The target is a DUF4160 domain-containing protein from Hyphomicrobiales.

Target sequence: MPTIFEWKGWKFLFFSLDRGEPPHVHVRKDRKELKLWLDPVRVAYNRRVPDHEVNAIVDVVNEHQKEFVDAWNRYFG

Starting nanobody sequence: QLQLVESGGGLVQAGGSMRLSCAASRNVSDYVVGWHRQAPGKQRELVAKIEHYYTYYADSVKGRFTISRDNTKNTVYLQMNSLKVEDTAVYYCAAEDSLFGALYWGQGTQVTVSS

Predicted starting complex, target first:
């Protein structure tokens, strides 16, 4: 379960069982979790993340989308 | 230590239905739980996955297979409908701890679909 990026205490990571799905990232802080598809960027599911934090995280993921897809392909490819 | 035991496999005719069970040795509601399969001479492939309330299915099984979870029995199910000969494989249950990333596999159950 590698952390590929950190931002304001949020960890961006992959699970081992994510192999076989389209590229995505899990974004976690405390008991909050957001799963985001990367191609295109959209929310897959949300656990306890308020809307304003979701919006900020989506902006970060859009900003780094290519880097995260490259990381996915290196880890699972 | 988490143990996973698959059951419910066997022989079924094409077009038939079968339900697989993955019994966990403890509560897995906070785990990512998936079904994978491996046909002879092929690589193991993801079939279905459940994370919290979210489910994912491989394209080859969408609309035919349903993953579900009964937390009171610590069991994850794969309901397989409209079975095809190409669904013949050993089916494995897998669980990954969403907090610590520890990964566990069952020993598998054989599913054979005859025409």

All structures and judgments about binding here come from prediction, and none has been measured.

Round 1 makes the substitutions H52Y+S98R, numbered sequentially along the nanobody chain, and the design ranks higher than the start. In CDR2, H52 rests only against target R47, whereas tyrosine also lies against target Y45 and hydrogen bonds to target E33. In CDR3, arginine keeps serine's contact with target F15 and its backbone hydrogen bond to target R28. It adds a salt bridge to the target's E33 and hydrogen bonds to its H26 and Y45. Longer reach probably helps, though neither substitution can be credited alone. Both carry forward.

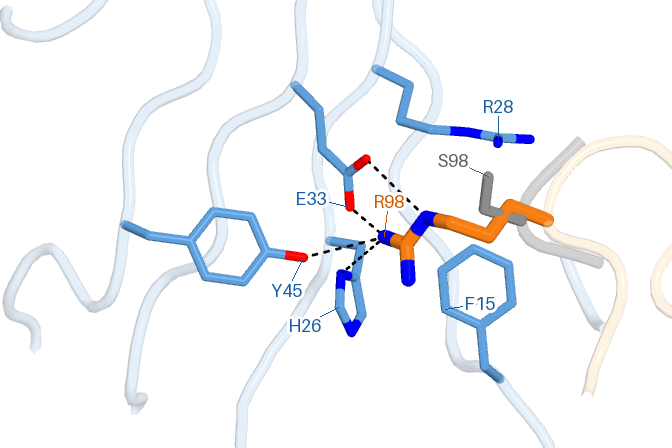
S98R, with the old side chain gray, the new one orange, and target F15, H26, R28, E33 and Y45 blue. Throughout, dashed lines are the polar contacts of just the one model drawn; the discussion ignores those that don't recur across predictions.

Round 2 tries V32I in CDR1, which ranks higher than the best design so far. Valine meets only target L17 in the preceding model, while isoleucine meets target F15 as well. The extra carbon plausibly fills the space against these hydrophobic side chains more snugly. I32 is kept.

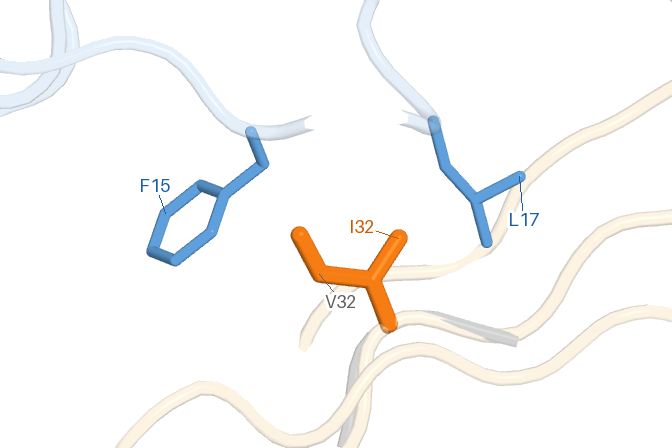
V32I beside target F15 and L17.

In round 3, R98Y+G101D ranks far lower. Tyrosine preserves the contact with target F15 and the hydrogen bonds to target R28 and Y45, but a neutral ring cannot form the salt bridge to target E33. Binder Y52 also loses its hydrogen bond to that glutamate. Further along CDR3, D101 hydrogen bonds to the backbone of target M1, a residue that glycine only grazes. Weaker pairing with target E33 is a likely cost, although replacing a flexible glycine could also strain the loop. Neither substitution stays.

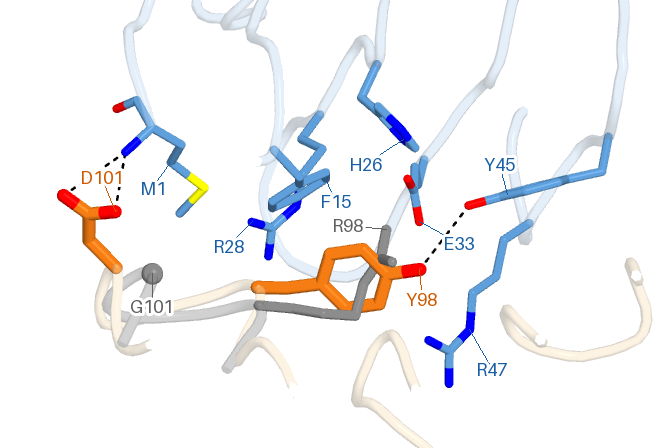
R98Y+G101D, with target residues including M1, F15, R28, E33 and Y45.

Round 4 brings V28I+R98L, and the result ranks lower. Binder position 28, in CDR1, makes no consistent contact with the target as either residue. Leucine at 98 retains the contact with target F15 and the backbone bond to target R28, but gives up the polar links to target E33 and Y45. Binder Y56 also parts from target W37. This suggests that hydrophobic contact replaces only part of what arginine does, and the pair is dropped.

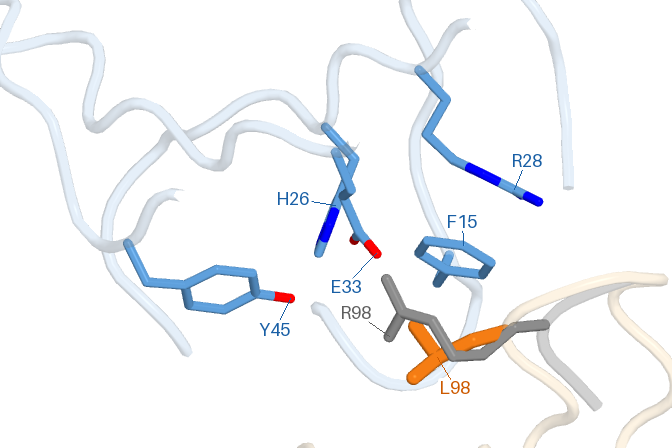
R98L among target F15, H26, R28, E33 and Y45.

With I32V+R98F, round 5 ranks lower. Phenylalanine, like leucine, lies against target F15 but has no polar group to offer target E33 or Y45. Valine undoes the substitution favored in round 2, so position 98 need not bear the whole loss. Here valine reaches both target F15 and L17, which suggests that isoleucine's advantage lies in closeness of fit more than in which residues it touches. I32 and R98 remain.

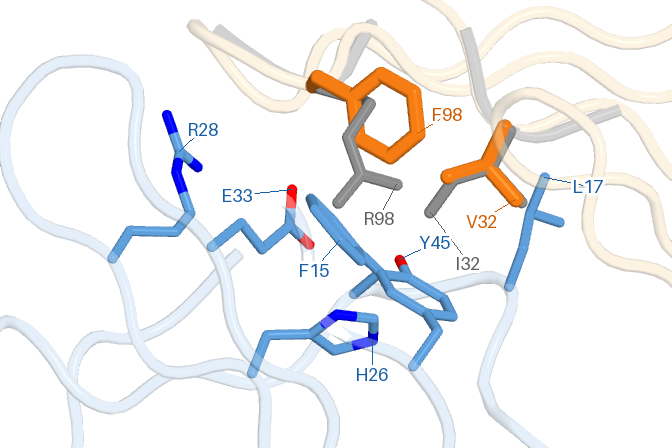
I32V+R98F, with target F15, L17, H26, R28, E33 and Y45.

Round 6 combines Y52W+Y53E+L99D and ranks higher. Tryptophan trades tyrosine's hydrogen bond to target E33 for a broad ring surface against target E33, Y45 and R47. Next to it in CDR2, Y53 has no regular partner, while E53 forms a salt bridge with target R47. In CDR3, L99 merely brushes target M1, while D99 pairs with target R28. Acids suit these arginines chemically, but the round cannot tell us which change matters most. All three join the best design so far.

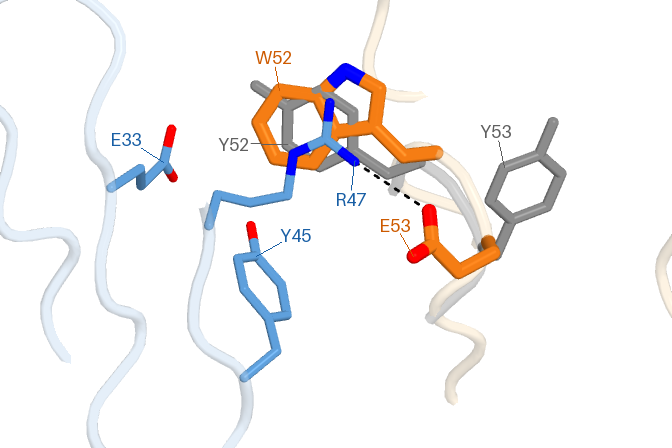
Y52W+Y53E near target E33, Y45 and R47.

In round 7, A94V+E96Y+R98D, all in CDR3, ranks far lower. Binder E96 hydrogen bonds to the backbone of target S16 and L17, a job well suited to a carboxylate. Tyrosine stays against target F15 and L17 but loses those bonds. Aspartate at 98 leaves target F15 and puts a negative charge near target E33, where there had been a salt bridge. V94 lacks alanine's contact with target L17. Lost backbone bonds and charge repulsion are both plausible causes, and the set is discarded.

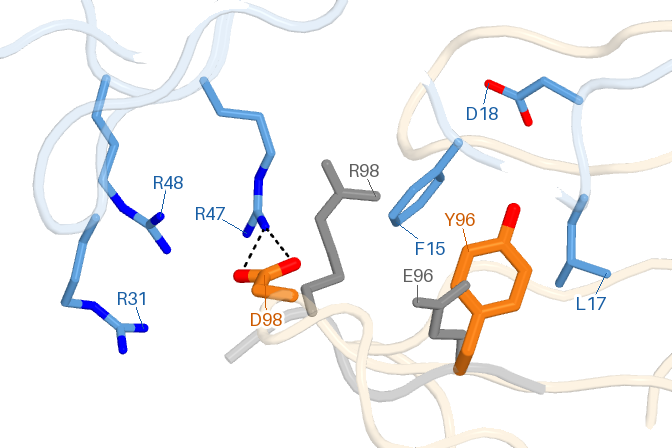
E96Y+R98D, with the old binder laid onto the new pose and target F15, L17, D18, R31, R47 and R48 drawn.

Round 8 tests F100T in CDR3, and it ranks higher. Phenylalanine has no lasting contact with the target, and threonine only skims target M1, so the contacts do not explain the gain. A small polar residue may simply suit this loop better than a large hydrophobic ring with no partner on the target. T100 carries forward.

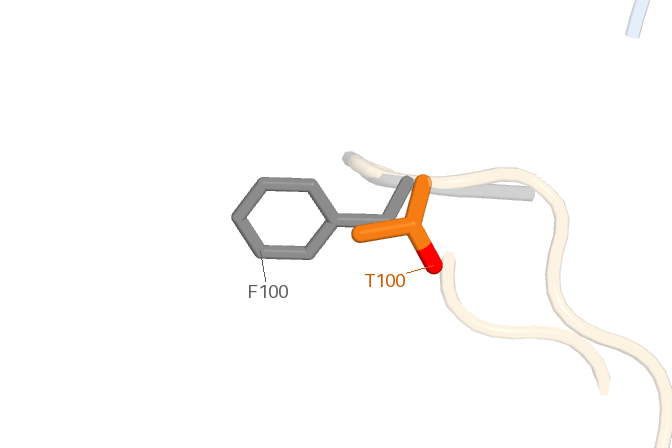
F100T, with no target residue close enough to be drawn.

Y56F, in round 9, leaves the ranking about the same. Either ring at this CDR2 position sits against target E21, P22 and W37. Since phenylalanine is tyrosine without its hydroxyl, that group appears dispensable here. The design keeps Y56.

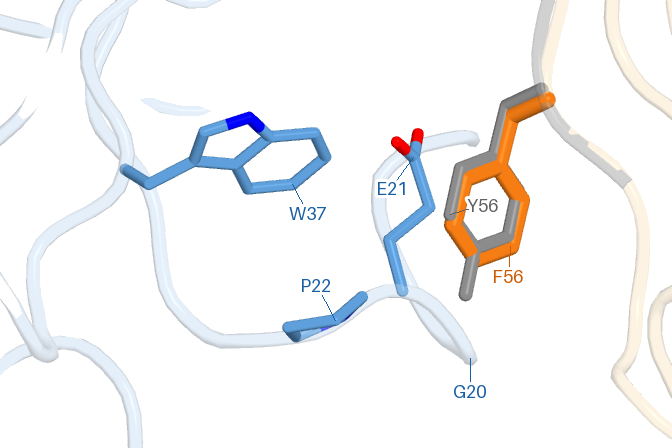
Y56F beside target G20, E21, P22 and W37.

Round 10 introduces E96R+R98Y+L103Y, which ranks far lower. Arginine at 96 keeps only the contact with target F15, losing the hydrogen bonds to the backbone of target S16 and L17. Y98 gives up the salt bridge to target E33 and reaches target R31. Y103, also in CDR3, holds on to target L17 and adds contacts with target F15 and S16. The whole binder shifts, and its I32 leaves target F15 and L17. The new contacts apparently do not make up for the displaced ones, and nothing is kept.

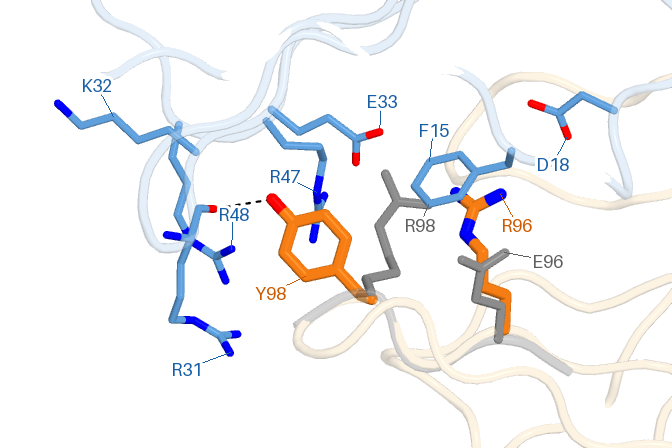
E96R+R98Y, with the old binder laid onto the new pose and target residues including F15, D18, R31 and E33.

Round 11 makes the CDR2 substitution Y54F and ranks about level with the best design so far. Tyrosine lies along target Y45 and R47 and hydrogen bonds to the backbone of target N46. Phenylalanine keeps only the contact with target Y45, so the hydrogen bond seems to contribute little. Y54 stays.

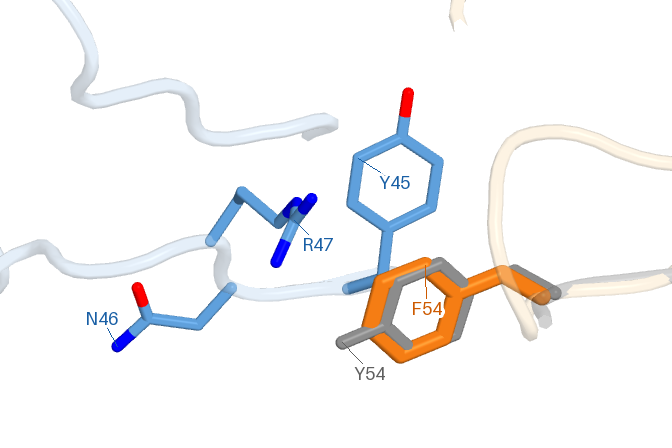
Y54F next to target Y45, N46 and R47.

In round 12, L103F ranks lower. Leucine nestles against target L17, whereas phenylalanine meets target S16 instead. Because this substitution comes alone, the loss belongs to position 103. The likely reason is that this ring settles away from a useful hydrophobic partner, and L103 is retained.

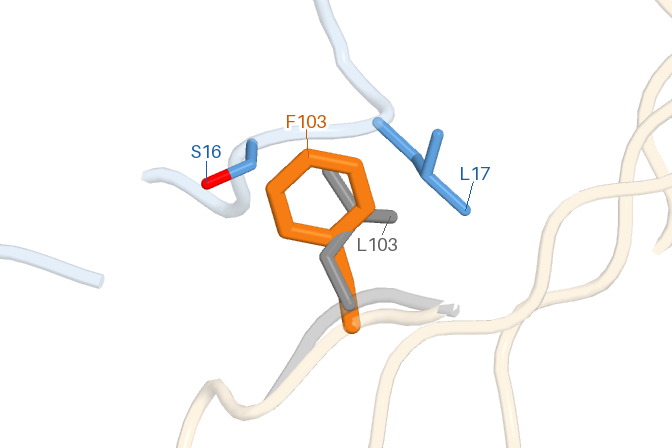
L103F beside target S16 and L17.

Round 13 tries I32W+Y56N+A94F, and the design ranks far lower. W32 keeps target F15 but exchanges target L17 for H26. N56 hydrogen bonds to target E21 in place of the ring's contacts with target E21, P22 and W37. F94 still touches target L17, but binder K49 loses its hold on that residue. The larger side chains may crowd the area around target L17, and the missing ring at 56 may add to the cost. All three are set aside.

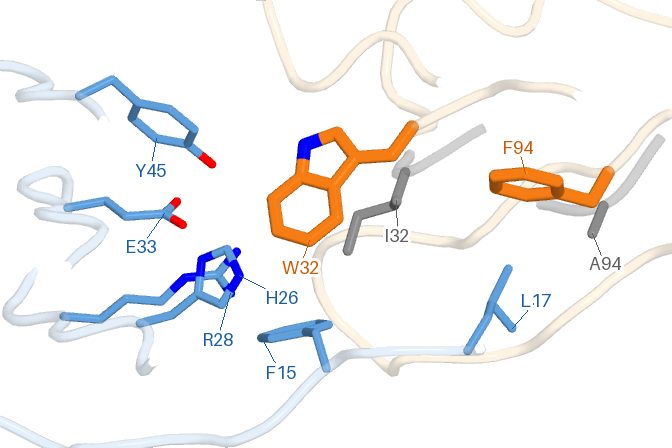
I32W+A94F among target F15, L17, H26, R28, E33 and Y45.

Round 14 reverses a CDR2 charge with K49E, and the ranking is essentially unchanged. Lysine forms salt bridges with target D18 and E21 and hydrogen bonds to the backbone of target L17. Glutamate loses these and sits near the same acids, so the contacts alone would suggest a penalty. There may be some compensation, since binder E51 is no longer close to those acids and the repulsion between binder K49 and target K35 is gone. K49 remains, though its salt bridges look inessential.

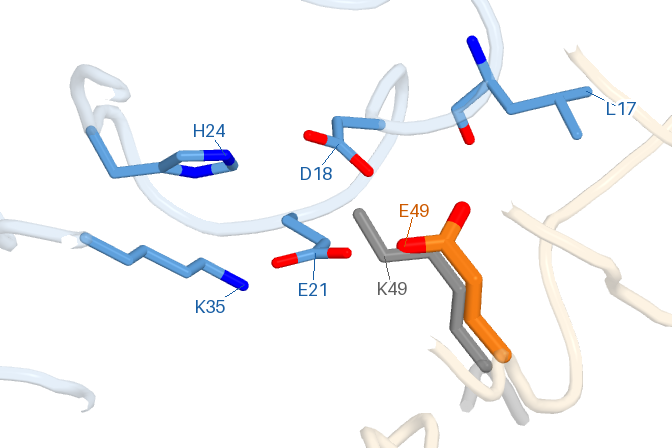
K49E, with target L17, D18, E21, H24 and K35.

With D99Y, round 15 ranks about the same. The salt bridge to target R28 disappears, and tyrosine makes only glancing contact with target M1 and R28. Surface salt bridges often give little net benefit, because water already accommodates the separate charges well. The result hints that round 6 owes more to positions 52 and 53, or to the removal of L99, than to this bridge. D99 stays in place.

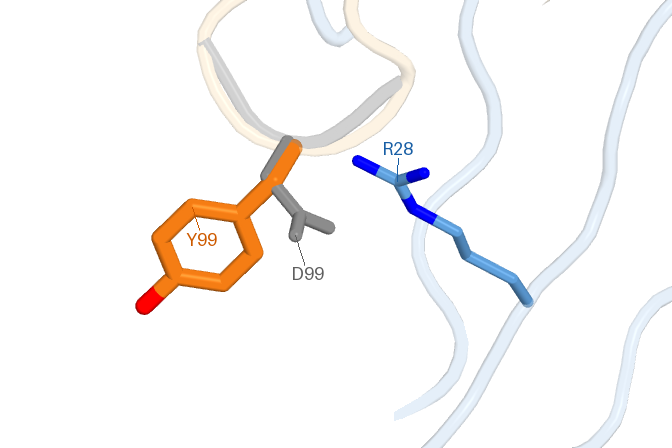
D99Y beside target R28.

In round 16, W52Y+D97P+R98K ranks lower. Tyrosine at 52 regains its hydrogen bond to target E33 and stays against target Y45 and R47. Lysine keeps arginine's main contacts, including the salt bridge to target E33. In CDR3, D97 has no stable contact and proline scarcely reaches target F15, while binder D99 loses its bridge to target R28. Given round 15, these contacts explain little. The smaller ring, proline's constraint on the loop or lysine's different charged group could each be responsible, and none is adopted.

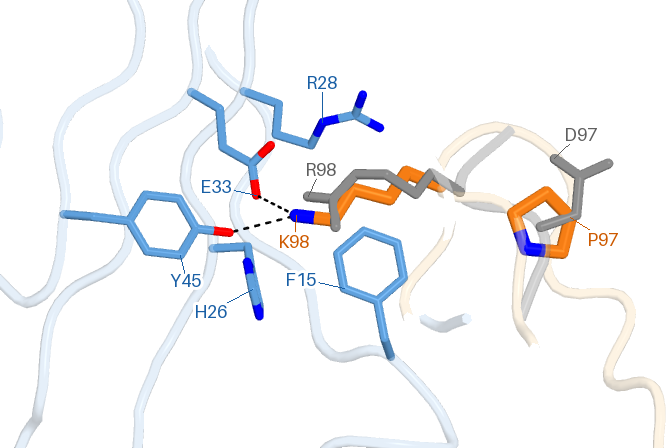
D97P+R98K near target F15, H26, R28, E33 and Y45.

Round 17 tests Y54W, which ranks roughly even with the best design so far. Tryptophan keeps target Y45, exchanges target R47 for K35, W37 and A44, and hydrogen bonds to the backbone of target A44 instead of N46. The larger ring seems to swap one set of contacts for another of similar value, so Y54 is left as it is.

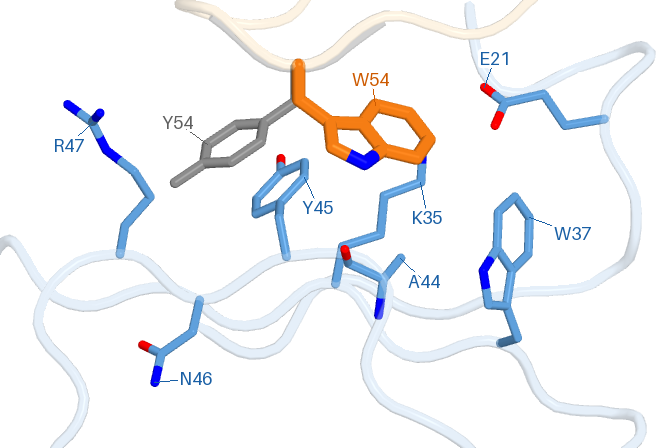
Y54W, with target residues including K35, W37, A44, Y45, N46 and R47.

The best design overall is the one from round 8. It carries V32I+H52W+Y53E+S98R+L99D+F100T, ranks far higher than the start, and has a confidently predicted interface.

Final nanobody sequence: QLQLVESGGGLVQAGGSMRLSCAASRNVSDYIVGWHRQAPGKQRELVAKIEWEYTYYADSVKGRFTISRDNTKNTVYLQMNSLKVEDTAVYYCAAEDRDTGALYWGQGTQVTVSS

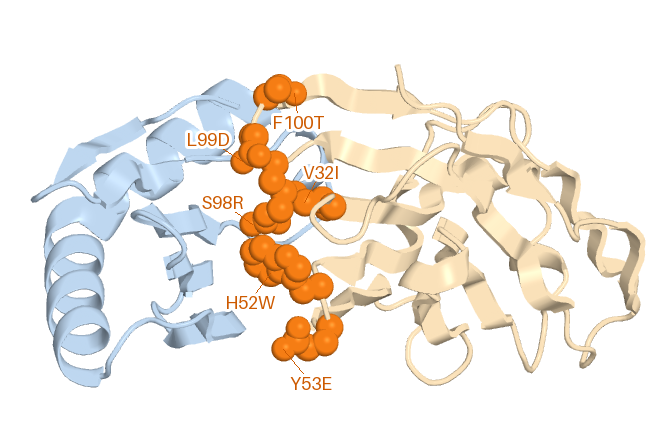
The whole final complex, with the target pale blue, the binder pale orange and the side chains that differ from the start as orange spheres.

Against this target, the predictions favor a close hydrophobic fit around its F15 and L17, supplied by binder I32, A94 and L103. Single substitutions support isoleucine over valine at 32 and leucine over phenylalanine at 103. The top designs also have glutamate at 96, bonded to the backbone of target S16 and L17, and arginine at 98, which lies against target F15 while pairing with target E33. Every variant that replaces E96 or R98 ranks lower, though always with other substitutions present.

In CDR2, the favored arrangement has tryptophan at 52 against target E33, Y45 and R47, glutamate at 53 facing target R47, and aromatic rings at 54 and 56, where the exact ring matters little. In CDR3, threonine is preferred to phenylalanine at 100, despite making almost no contact. The salt bridges from binder positions 49 and 99 can each be given up at little predicted cost.

The predictions argue against combinations that put bulky rings at 32 and 94, remove the carboxylate at 96, or place a neutral or acidic side chain at 98.